# Shaping a minibinder for a Pseudarthrobacter GAF and ANTAR domain-containing protein

Target sequence, possibly one domain of the protein: MQSKGLPDFLLGLTLMAASLLGGATPLDCSISVQRGNVLRVLASSNERVRRLEMLQHEVREGPCLVALGGQSHLFVPDLQEKGGLVWLADAVRREGFRSMLAAPIEAGIPVKAALSCYSASPSAFEPPIIEAVQELARSMSHTVQIALGKPRRDVGSEKWSAALKSRAVVDSAVALIISQDGCSRAEAIMVLQRGARTSGRPLLEEAGKVIYGKFPDNT

Starting binder, 65 residues: MKVFRLAENAYFIRYDDGRTALKIVPEGSEEDRRLAELARDNPVAELTQEDRRAIAYLAYKWILS

This is the structural model for those sequences.
């Protein structure tokens, strides 16, 4: 089994996040980062999304750039709508997407980062999904900062890997509950904590069971 | 065997016997180049809903491994 690097871990998180929130209407996600004038796609769940993000980087315009520059999310109900960015409408039509949500990831000054999610459906980003994506963007903050700022030798590989896995599992379960129940982050955490107490399991194990419940056909 | 390129250095493999695998390999490695070549004629648009579910589960397992 090959050793996981942080960029590959972020890629796995992006693939999983797209799947957990996508349901019947698929979502695909990407993480972009900016330091000064340099823009990069750090991870993406799909090459189509990666191409769309890179295009926005090249022209320095688009919803991804807005999210990188701001402190709040940007929801675009229909990327193909005329009156906006014609070049983007053409590109998203070619790639098969209709709507997009971009949420800032706090990455530590001077780095800016954003999580972008794309859907083929104009109705894919209802409020519970928007809040869940924001929670995932929030949860990715620490991992993105480590991937871009700290040398790996600062953290023993086993220790930081275990902490990142634990964080990923718990945060993913919280985001899933938000997306399913339309509740606040605090409420989702309370649901998870209550389940852990009722079952007698540690919080991490309860989060894992919530996530495993999303994939019942494969066990 | 069909290989699909999901993203930079990440591949979904569907074997003839129905097994599936997710491989995240070192970028630019020989395995990356070989898998990219095998994926050349299999665009991700051909992934089924069953394939997408398998990718999700495999990604989740990969994170935890």
């Amino acid at each position: 089994m090959q050793s996981k690097g942080l960029p590959d871990f972020l890629l796995g998180l992006t693939l999983m996040a797209a799947s957990l929130l996508g349901g019947a209407t698929p979502l695909d996600c990407s993480i972009s980062v900016q330091r000064g004038n340099v823009l990069r796609v750090l991870a993406s769940s799909n090459e189509r999304v990666r191409r769309l993000e890179m295009l926005q980087h090249e022209v320095r315009e688009g919803p991804c750039l807005v999210a990188l520059g701001g402190q709040s999310h940007l929801f675009v109900p229909d990327l193909q709508e005329k009156g906006g960015l014609v070049w983007l409408a053409d590109a998203v039509r070619r790639e098969g997407f209709r709507s997009m949500l971009a949420a800032p990831i706090e990455a530590g000054i001077p780095v800016k980062a954003a999580l972008s999610c794309y859907s083929a459906s104009p109705s894919a980003f209802e409020p519970p999904i928007i809040e869940a994506v924001q929670e995932l963007a929030r949860s990715m903050s620490h991992t993105v900062q480590i991937a871009l700022g700290k040398p790996r030798r600062d953290v023993g590989s086993e220790k930081w890997s275990a902490a990142l896995k634990s964080r990923a599992v718990v945060d993913s379960a919280v985001a899933l509950i938000i997306s399913q129940d339309g509740c606040s982050r605090a409420e989702a955490i309370m649901v998870l904590q209550r389940g852990a107490r009722t079952s007698g399991r540690p919080l991490l194990e309860e989060a894992g069971k919530v996530i495993y419940g999303k994939f019942p056909d494969n066990t | 065997m069909k290989v699909f390129r999901l993203a930079e250095n990440a591949y979904f493999i569907r074997y003839d016997d129905g097994r599936t695998a997710l491989k995240i390999v070192p970028e630019g490695s020989e395995e990356d180049r070989r898998l990219a070549e095998l994926a050349r004629d299999n665009p991700v648009a051909e992934l089924t809903q069953e394939d997408r579910r398998a990718i999700a589960y495999l990604a989740y397992k990969w994170i935890l491994s």

The site centers on a largely nonpolar target helix running from Asp8 to Leu20. Nearby lie the target's charged Glu47, Arg48 and Arg50, and a hydrophobic patch that includes Val169, Ile211 and Phe215. The binder meets this surface with its sheet, loops and second helix.

All structures and outcomes here are computed, so they are plausible predictions that no measurement has confirmed. Each step modifies the baseline, the best design so far, and its substitutions carry forward only if it comes out ahead.

## The sheet and its surroundings

How does the starting binder respond to p.Ile24Glu + p.Arg52Leu?

Predicted affinity is far lower. Originally, Ile24 in the binder's third strand rests against target Asp8 and Leu11, and Arg52 in its second helix against target Pro26. The variant cannot be placed reliably. A carboxylate beside Asp8 could be repelled, but neither substitution is tested alone.

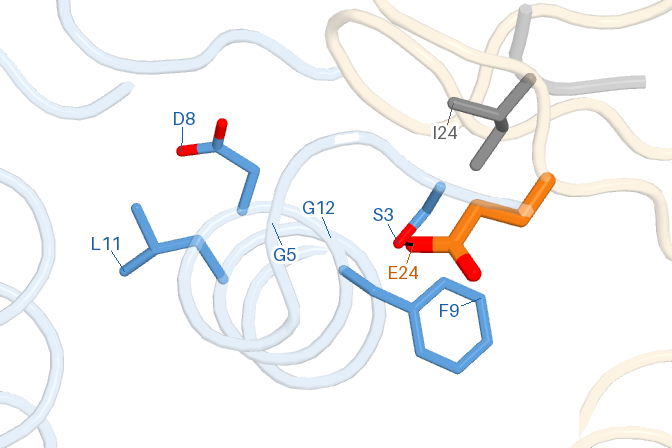
Binder p.Ile24Glu, with the old side chain gray and the new one orange, near target Asp8, Leu11 and Gly12 in blue. Here and below, any dashes link polar atoms that lie close in one sampled model; a bond that most other predictions lack is treated as absent in the text.

What follows from p.Glu8Leu + p.Glu31Val?

Computed binding holds about level. Leucine at binder loop position 8 gives up a salt bridge to target Arg50, but still touches it and keeps the backbone hydrogen bond to target Glu47. Binder Arg52 gains a hydrogen bond to the backbone of target Leu27. Position 31, in the binder's first helix, has no lasting contact either way.

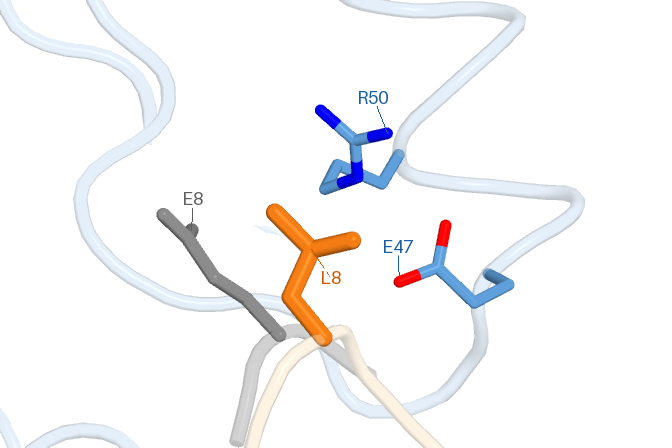
Binder p.Glu8Leu beside target Glu47 and Arg50.

Does p.Tyr60Val, in the second helix, make a difference?

Hardly any is predicted. Valine keeps tyrosine's contacts with target Met16 and Ile211 and trades Phe215 for Tyr212, suggesting that a smaller nonpolar side chain can serve this patch.

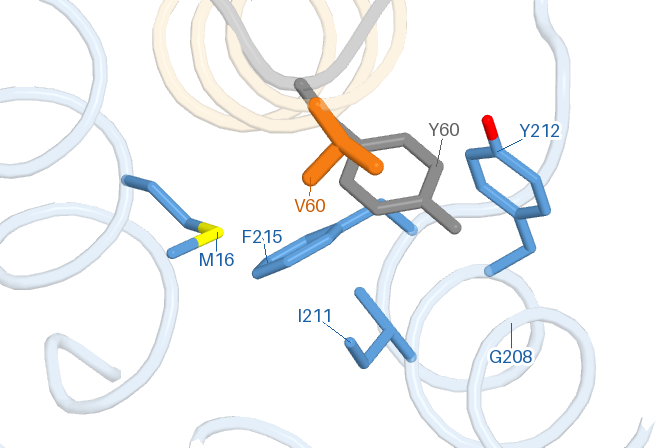
Binder p.Tyr60Val among target Met16, Ile211, Tyr212 and Phe215.

## The tip of the second helix

Where does p.Ala59Phe + p.Ile63Leu leave the design?

It comes out behind in the prediction. In the baseline, binder Ala59 touches target Leu15 and Met16, while binder Ile63 nestles among Phe9, Gly12, Leu13 and Met16. No dependable arrangement emerges for the variant. Both replacements are hydrophobic, so shape is the likelier problem, perhaps crowding by the phenyl ring.

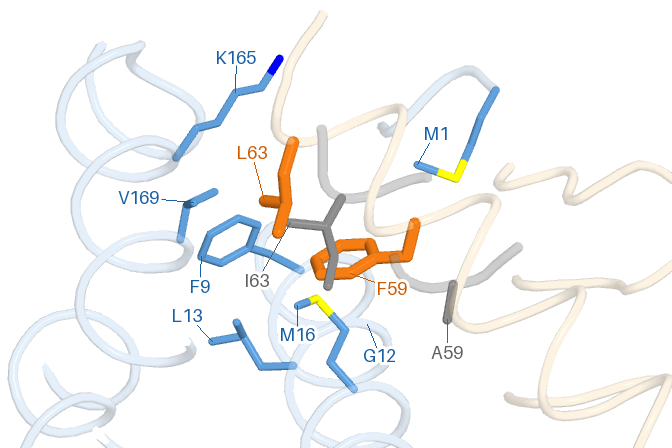
Binder p.Ala59Phe + p.Ile63Leu near target Phe9, Gly12, Leu13 and Met16.

What does p.Ile63Ser do alone?

Computed binding goes down, and the binder's placement becomes uncertain. Small, polar serine presumably cannot cover the nonpolar surface that isoleucine occupies between target Phe9 and Met16.

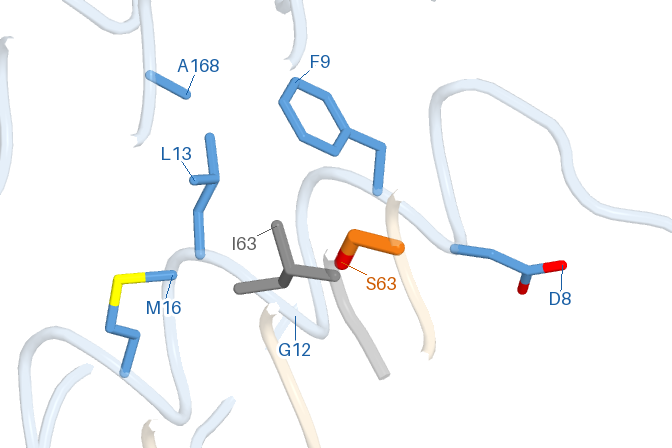
Binder p.Ile63Ser facing target Phe9, Gly12, Leu13 and Met16.

How does p.Ile63Gly + p.Leu64Met fare?

The pair is expected to reduce affinity, and its contacts cannot be assigned with confidence. Glycine removes the side chain lying against the target helix and tends to destabilize helices. That plausibly matters, although replacing binder Leu64, which touches target Val169, may contribute.

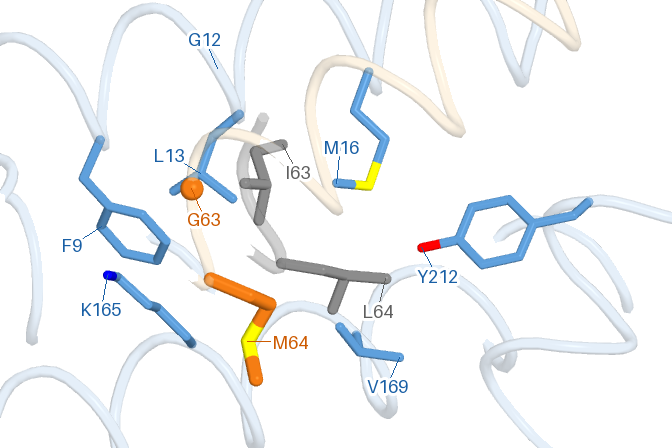
Binder p.Ile63Gly + p.Leu64Met with target Phe9, Met16 and Val169.

## Strands and loops around the helix

What is the effect of p.Ala10Leu + p.Leu22Met?

The result is a predicted loss. Binder Ala10 and Leu22, in the second and third strands, lie against target Leu11 and Leu15 respectively. The variant has no trustworthy bound position. Longer side chains may fit poorly here, but their separate effects are unknown.

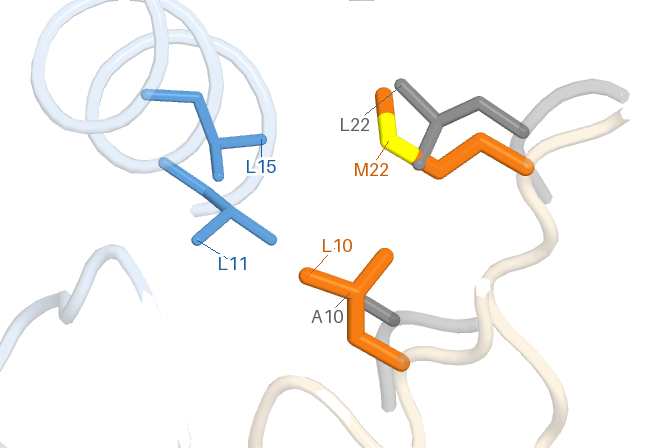
Binder p.Ala10Leu + p.Leu22Met opposite target Leu11 and Leu15.

Does p.Glu8Asp + p.Ala59Val shift the balance?

Predicted affinity is about the same. Binder Asp8 keeps the salt bridge to target Arg50 but loses the backbone hydrogen bond to Glu47. Binder Val59 reaches target Gly12 as well as Leu15 and Met16, while binder Ile63 slips off target Leu13. These small changes may cancel.

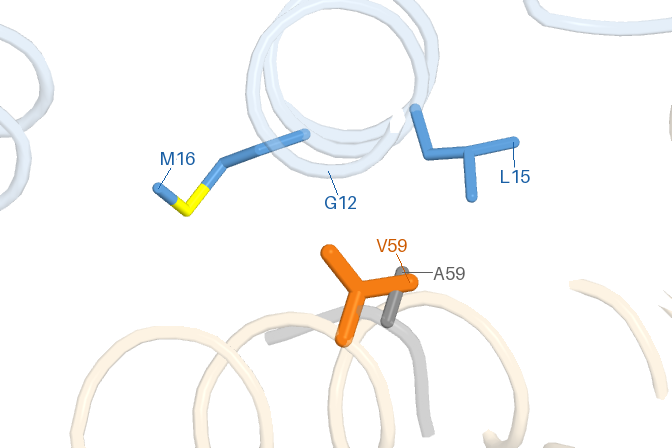
Binder p.Ala59Val against target Gly12, Leu15 and Met16.

What happens with p.Asn9Leu + p.Trp62Arg?

Predicted affinity is lower, with no convincing bound arrangement. In the baseline, binder loop residue Asn9 hydrogen-bonds to target Asp8, and Trp62 in the second helix covers target Lys4, Asp8, Phe9 and Gly12. Leucine's side chain cannot form that bond, and arginine puts positive charge near Lys4 in place of a broad ring. Either could be responsible.

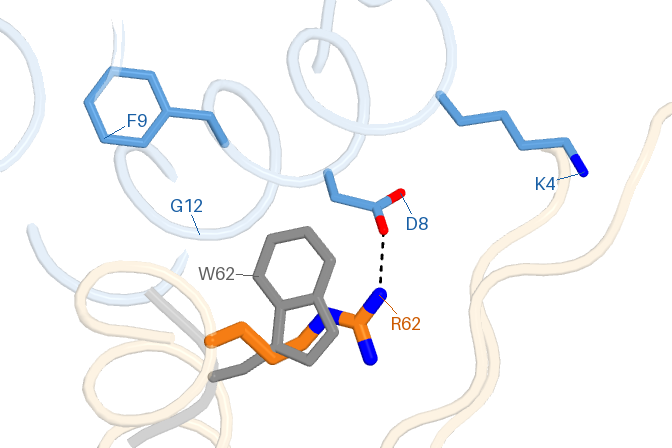
Binder p.Trp62Arg beside target Lys4, Asp8, Phe9 and Gly12.

What comes of p.Glu27Arg + p.Ala45Glu?

This design comes out ahead in the prediction and becomes the baseline. Neither loop position previously held a stable contact. Now binder Arg27 forms a salt bridge with target Asp8, and binder Glu45 another with target Arg48, although binder Glu8 loses its bridge to Arg50. Charge complementarity probably explains the advantage, with each substitution's share unresolved.

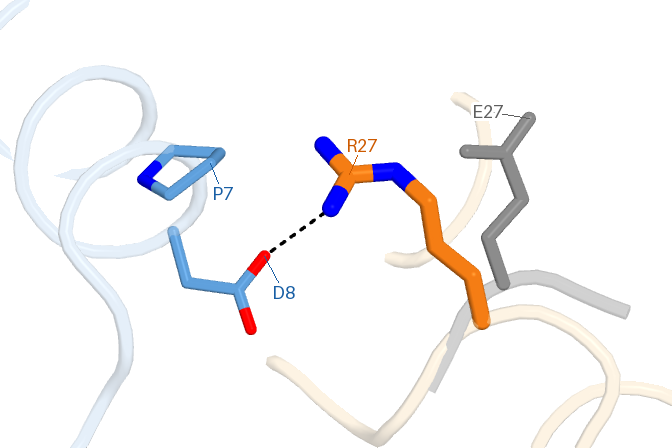
Binder p.Glu27Arg near target Pro7 and Asp8.

## The face of the second helix

How does p.Ala7Ser + p.Tyr60Phe compare with this baseline?

Computed binding is essentially unchanged. Position 7, in the binder's first strand, exchanges contact with target Leu11 for a hydrogen bond to the backbone of Ser44. Binder Phe60 retains target Met16 and Ile211, leaving Val169 and Gly208 for Tyr212, so the hydroxyl again looks dispensable. Binder Glu8 also regains its salt bridge, without evident net benefit.

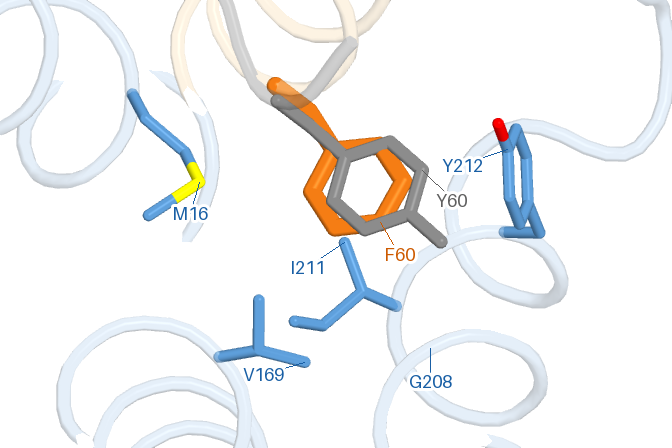
Binder p.Tyr60Phe among target Met16, Ile211 and Tyr212.

What does p.Ala56Glu + p.Ile63Trp bring?

It brings a large predicted loss, and the bound geometry is unresolved. Binder Ala56 sits against target Ser19 and Phe215, where glutamate might bury a charge. Tryptophan may overfill the space that binder Ile63 occupies beside target Gly12. The step cannot separate these possibilities.

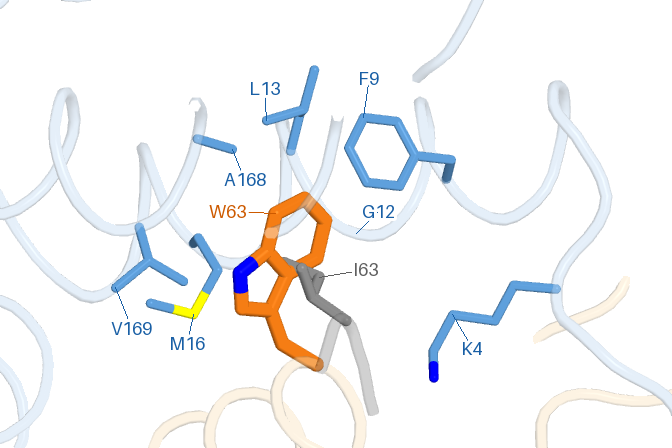
Binder p.Ile63Trp near target Phe9, Gly12, Leu13 and Met16.

And what of p.Trp62Tyr + p.Ile63Leu?

The prediction is roughly a tie. Binder Tyr62 preserves tryptophan's contacts except target Phe9, and Leu63 touches the same residues as isoleucine. Similar size and chemistry seem sufficient. This also casts suspicion on phenylalanine in the earlier p.Ala59Phe + p.Ile63Leu step.

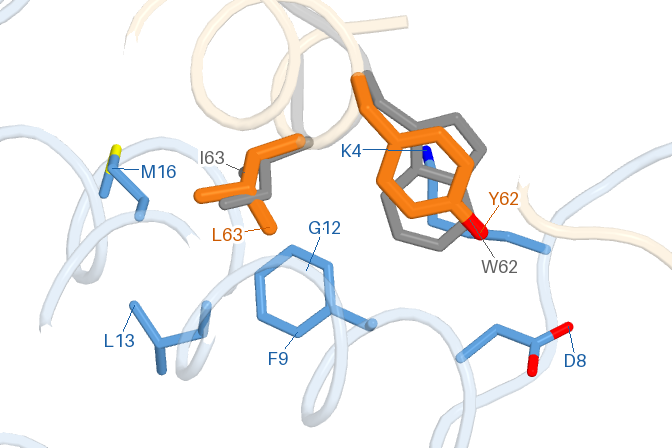
Binder p.Trp62Tyr + p.Ile63Leu with target Lys4, Asp8, Phe9 and Met16.

## The rim and the supporting sheet

Where does p.Val44Pro + p.Ala59Val lead?

Computed binding goes up, and both substitutions are kept. Binder Val59 again adds target Gly12, while loop position 44 has no persistent contact before or after. Binder Leu6 gains a backbone hydrogen bond with target Asn46 and binder Glu45 settles against Arg48, though binder Ile63 loses Gly12 and Leu13. Since Val59 was earlier part of a neutral pair, proline may help by stiffening the loop, but no variant isolates it.

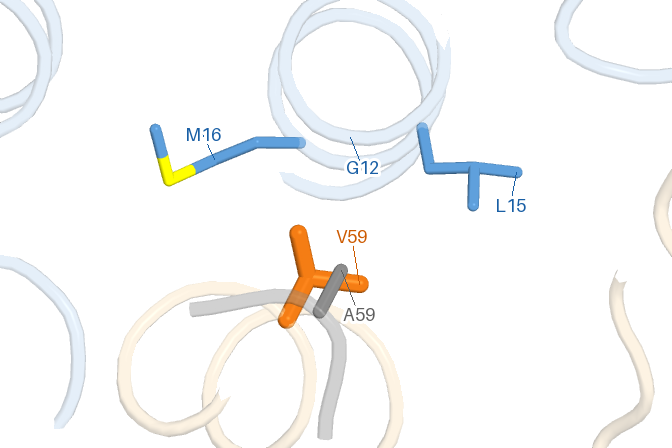
Binder p.Ala59Val beside target Gly12, Leu15 and Met16.

How does the design respond to p.Glu45Lys?

It falls behind in the prediction. Glutamate's salt bridge and packing with target Arg48 disappear, as does the bond between binder Leu6 and target Asn46. Lysine finds no steady partner, which supports a preference for negative charge here.

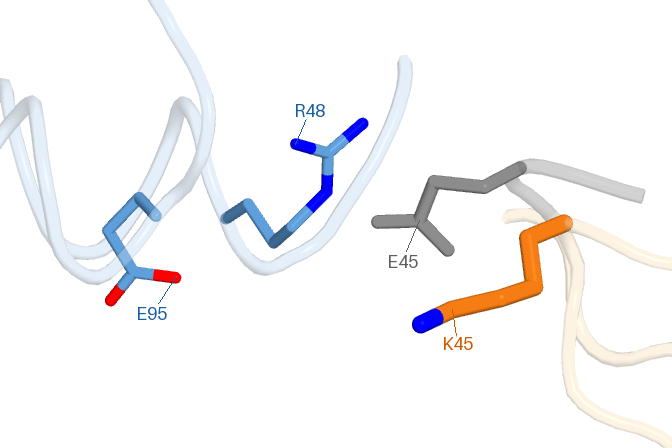
Binder p.Glu45Lys near target Arg48 and Glu95.

Does p.Phe12Leu, in the second strand, change anything?

It is expected to enhance affinity and joins the baseline. Neither side chain holds a contact with the target, so direct interactions do not explain this. Elsewhere, the backbones of binder Arg52 and Arg53 gain hydrogen bonds to target Ser19, and binder Ile55 meets Leu15. Some contacts lapse, including binder Ala56 with Ser19 and binder Leu6 with Asn46. Repacking within the binder may reseat its helix.

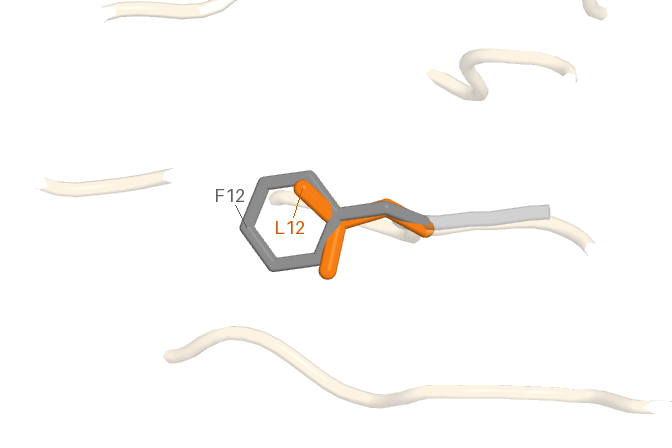
Binder p.Phe12Leu, with no target residue near enough to be drawn.

## The whole interface

The best design carries p.Phe12Leu + p.Glu27Arg + p.Val44Pro + p.Ala45Glu + p.Ala59Val. Its predicted affinity is far higher than the starting binder's, and its interface is modelled with confidence.

Final binder: MKVFRLAENAYLIRYDDGRTALKIVPRGSEEDRRLAELARDNPPEELTQEDRRAIAYLVYKWILS

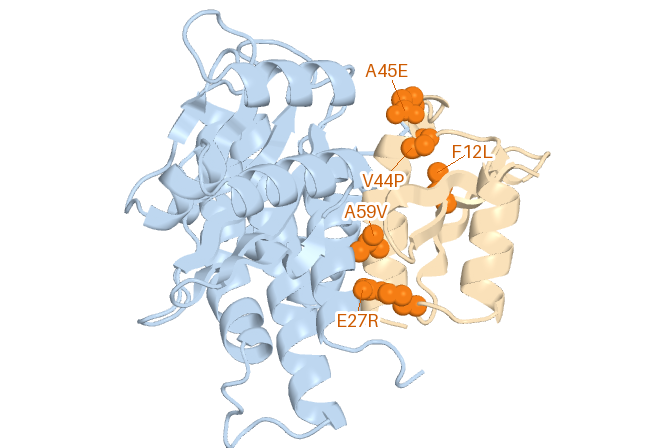
The final complex, with the target pale blue, the binder pale orange and the substituted side chains as orange spheres.

The predictions favor an interface carried by the binder's second helix, with nonpolar side chains of suitable size: alanine or valine at 59, tyrosine, phenylalanine or valine at 60, an aromatic ring at 62, and isoleucine or leucine at 63. Backbone hydrogen bonds from binder positions 52, 53 and 56 to target Ser19 add polar support.

Around that helix, they favor an acid at binder position 45 facing target Arg48, and leucine at 12. Binder Pro44 and Arg27 each arrive in a favorable pair, though the Arg27 salt bridge is absent from the final model.

They argue most directly against serine at binder position 63 and lysine at 45. Paired substitutions also suggest avoiding glycine or tryptophan at 63, phenylalanine at 59, acids at 24 and 56, longer side chains at 10 and 22, and the joint loss of Asn9 and Trp62.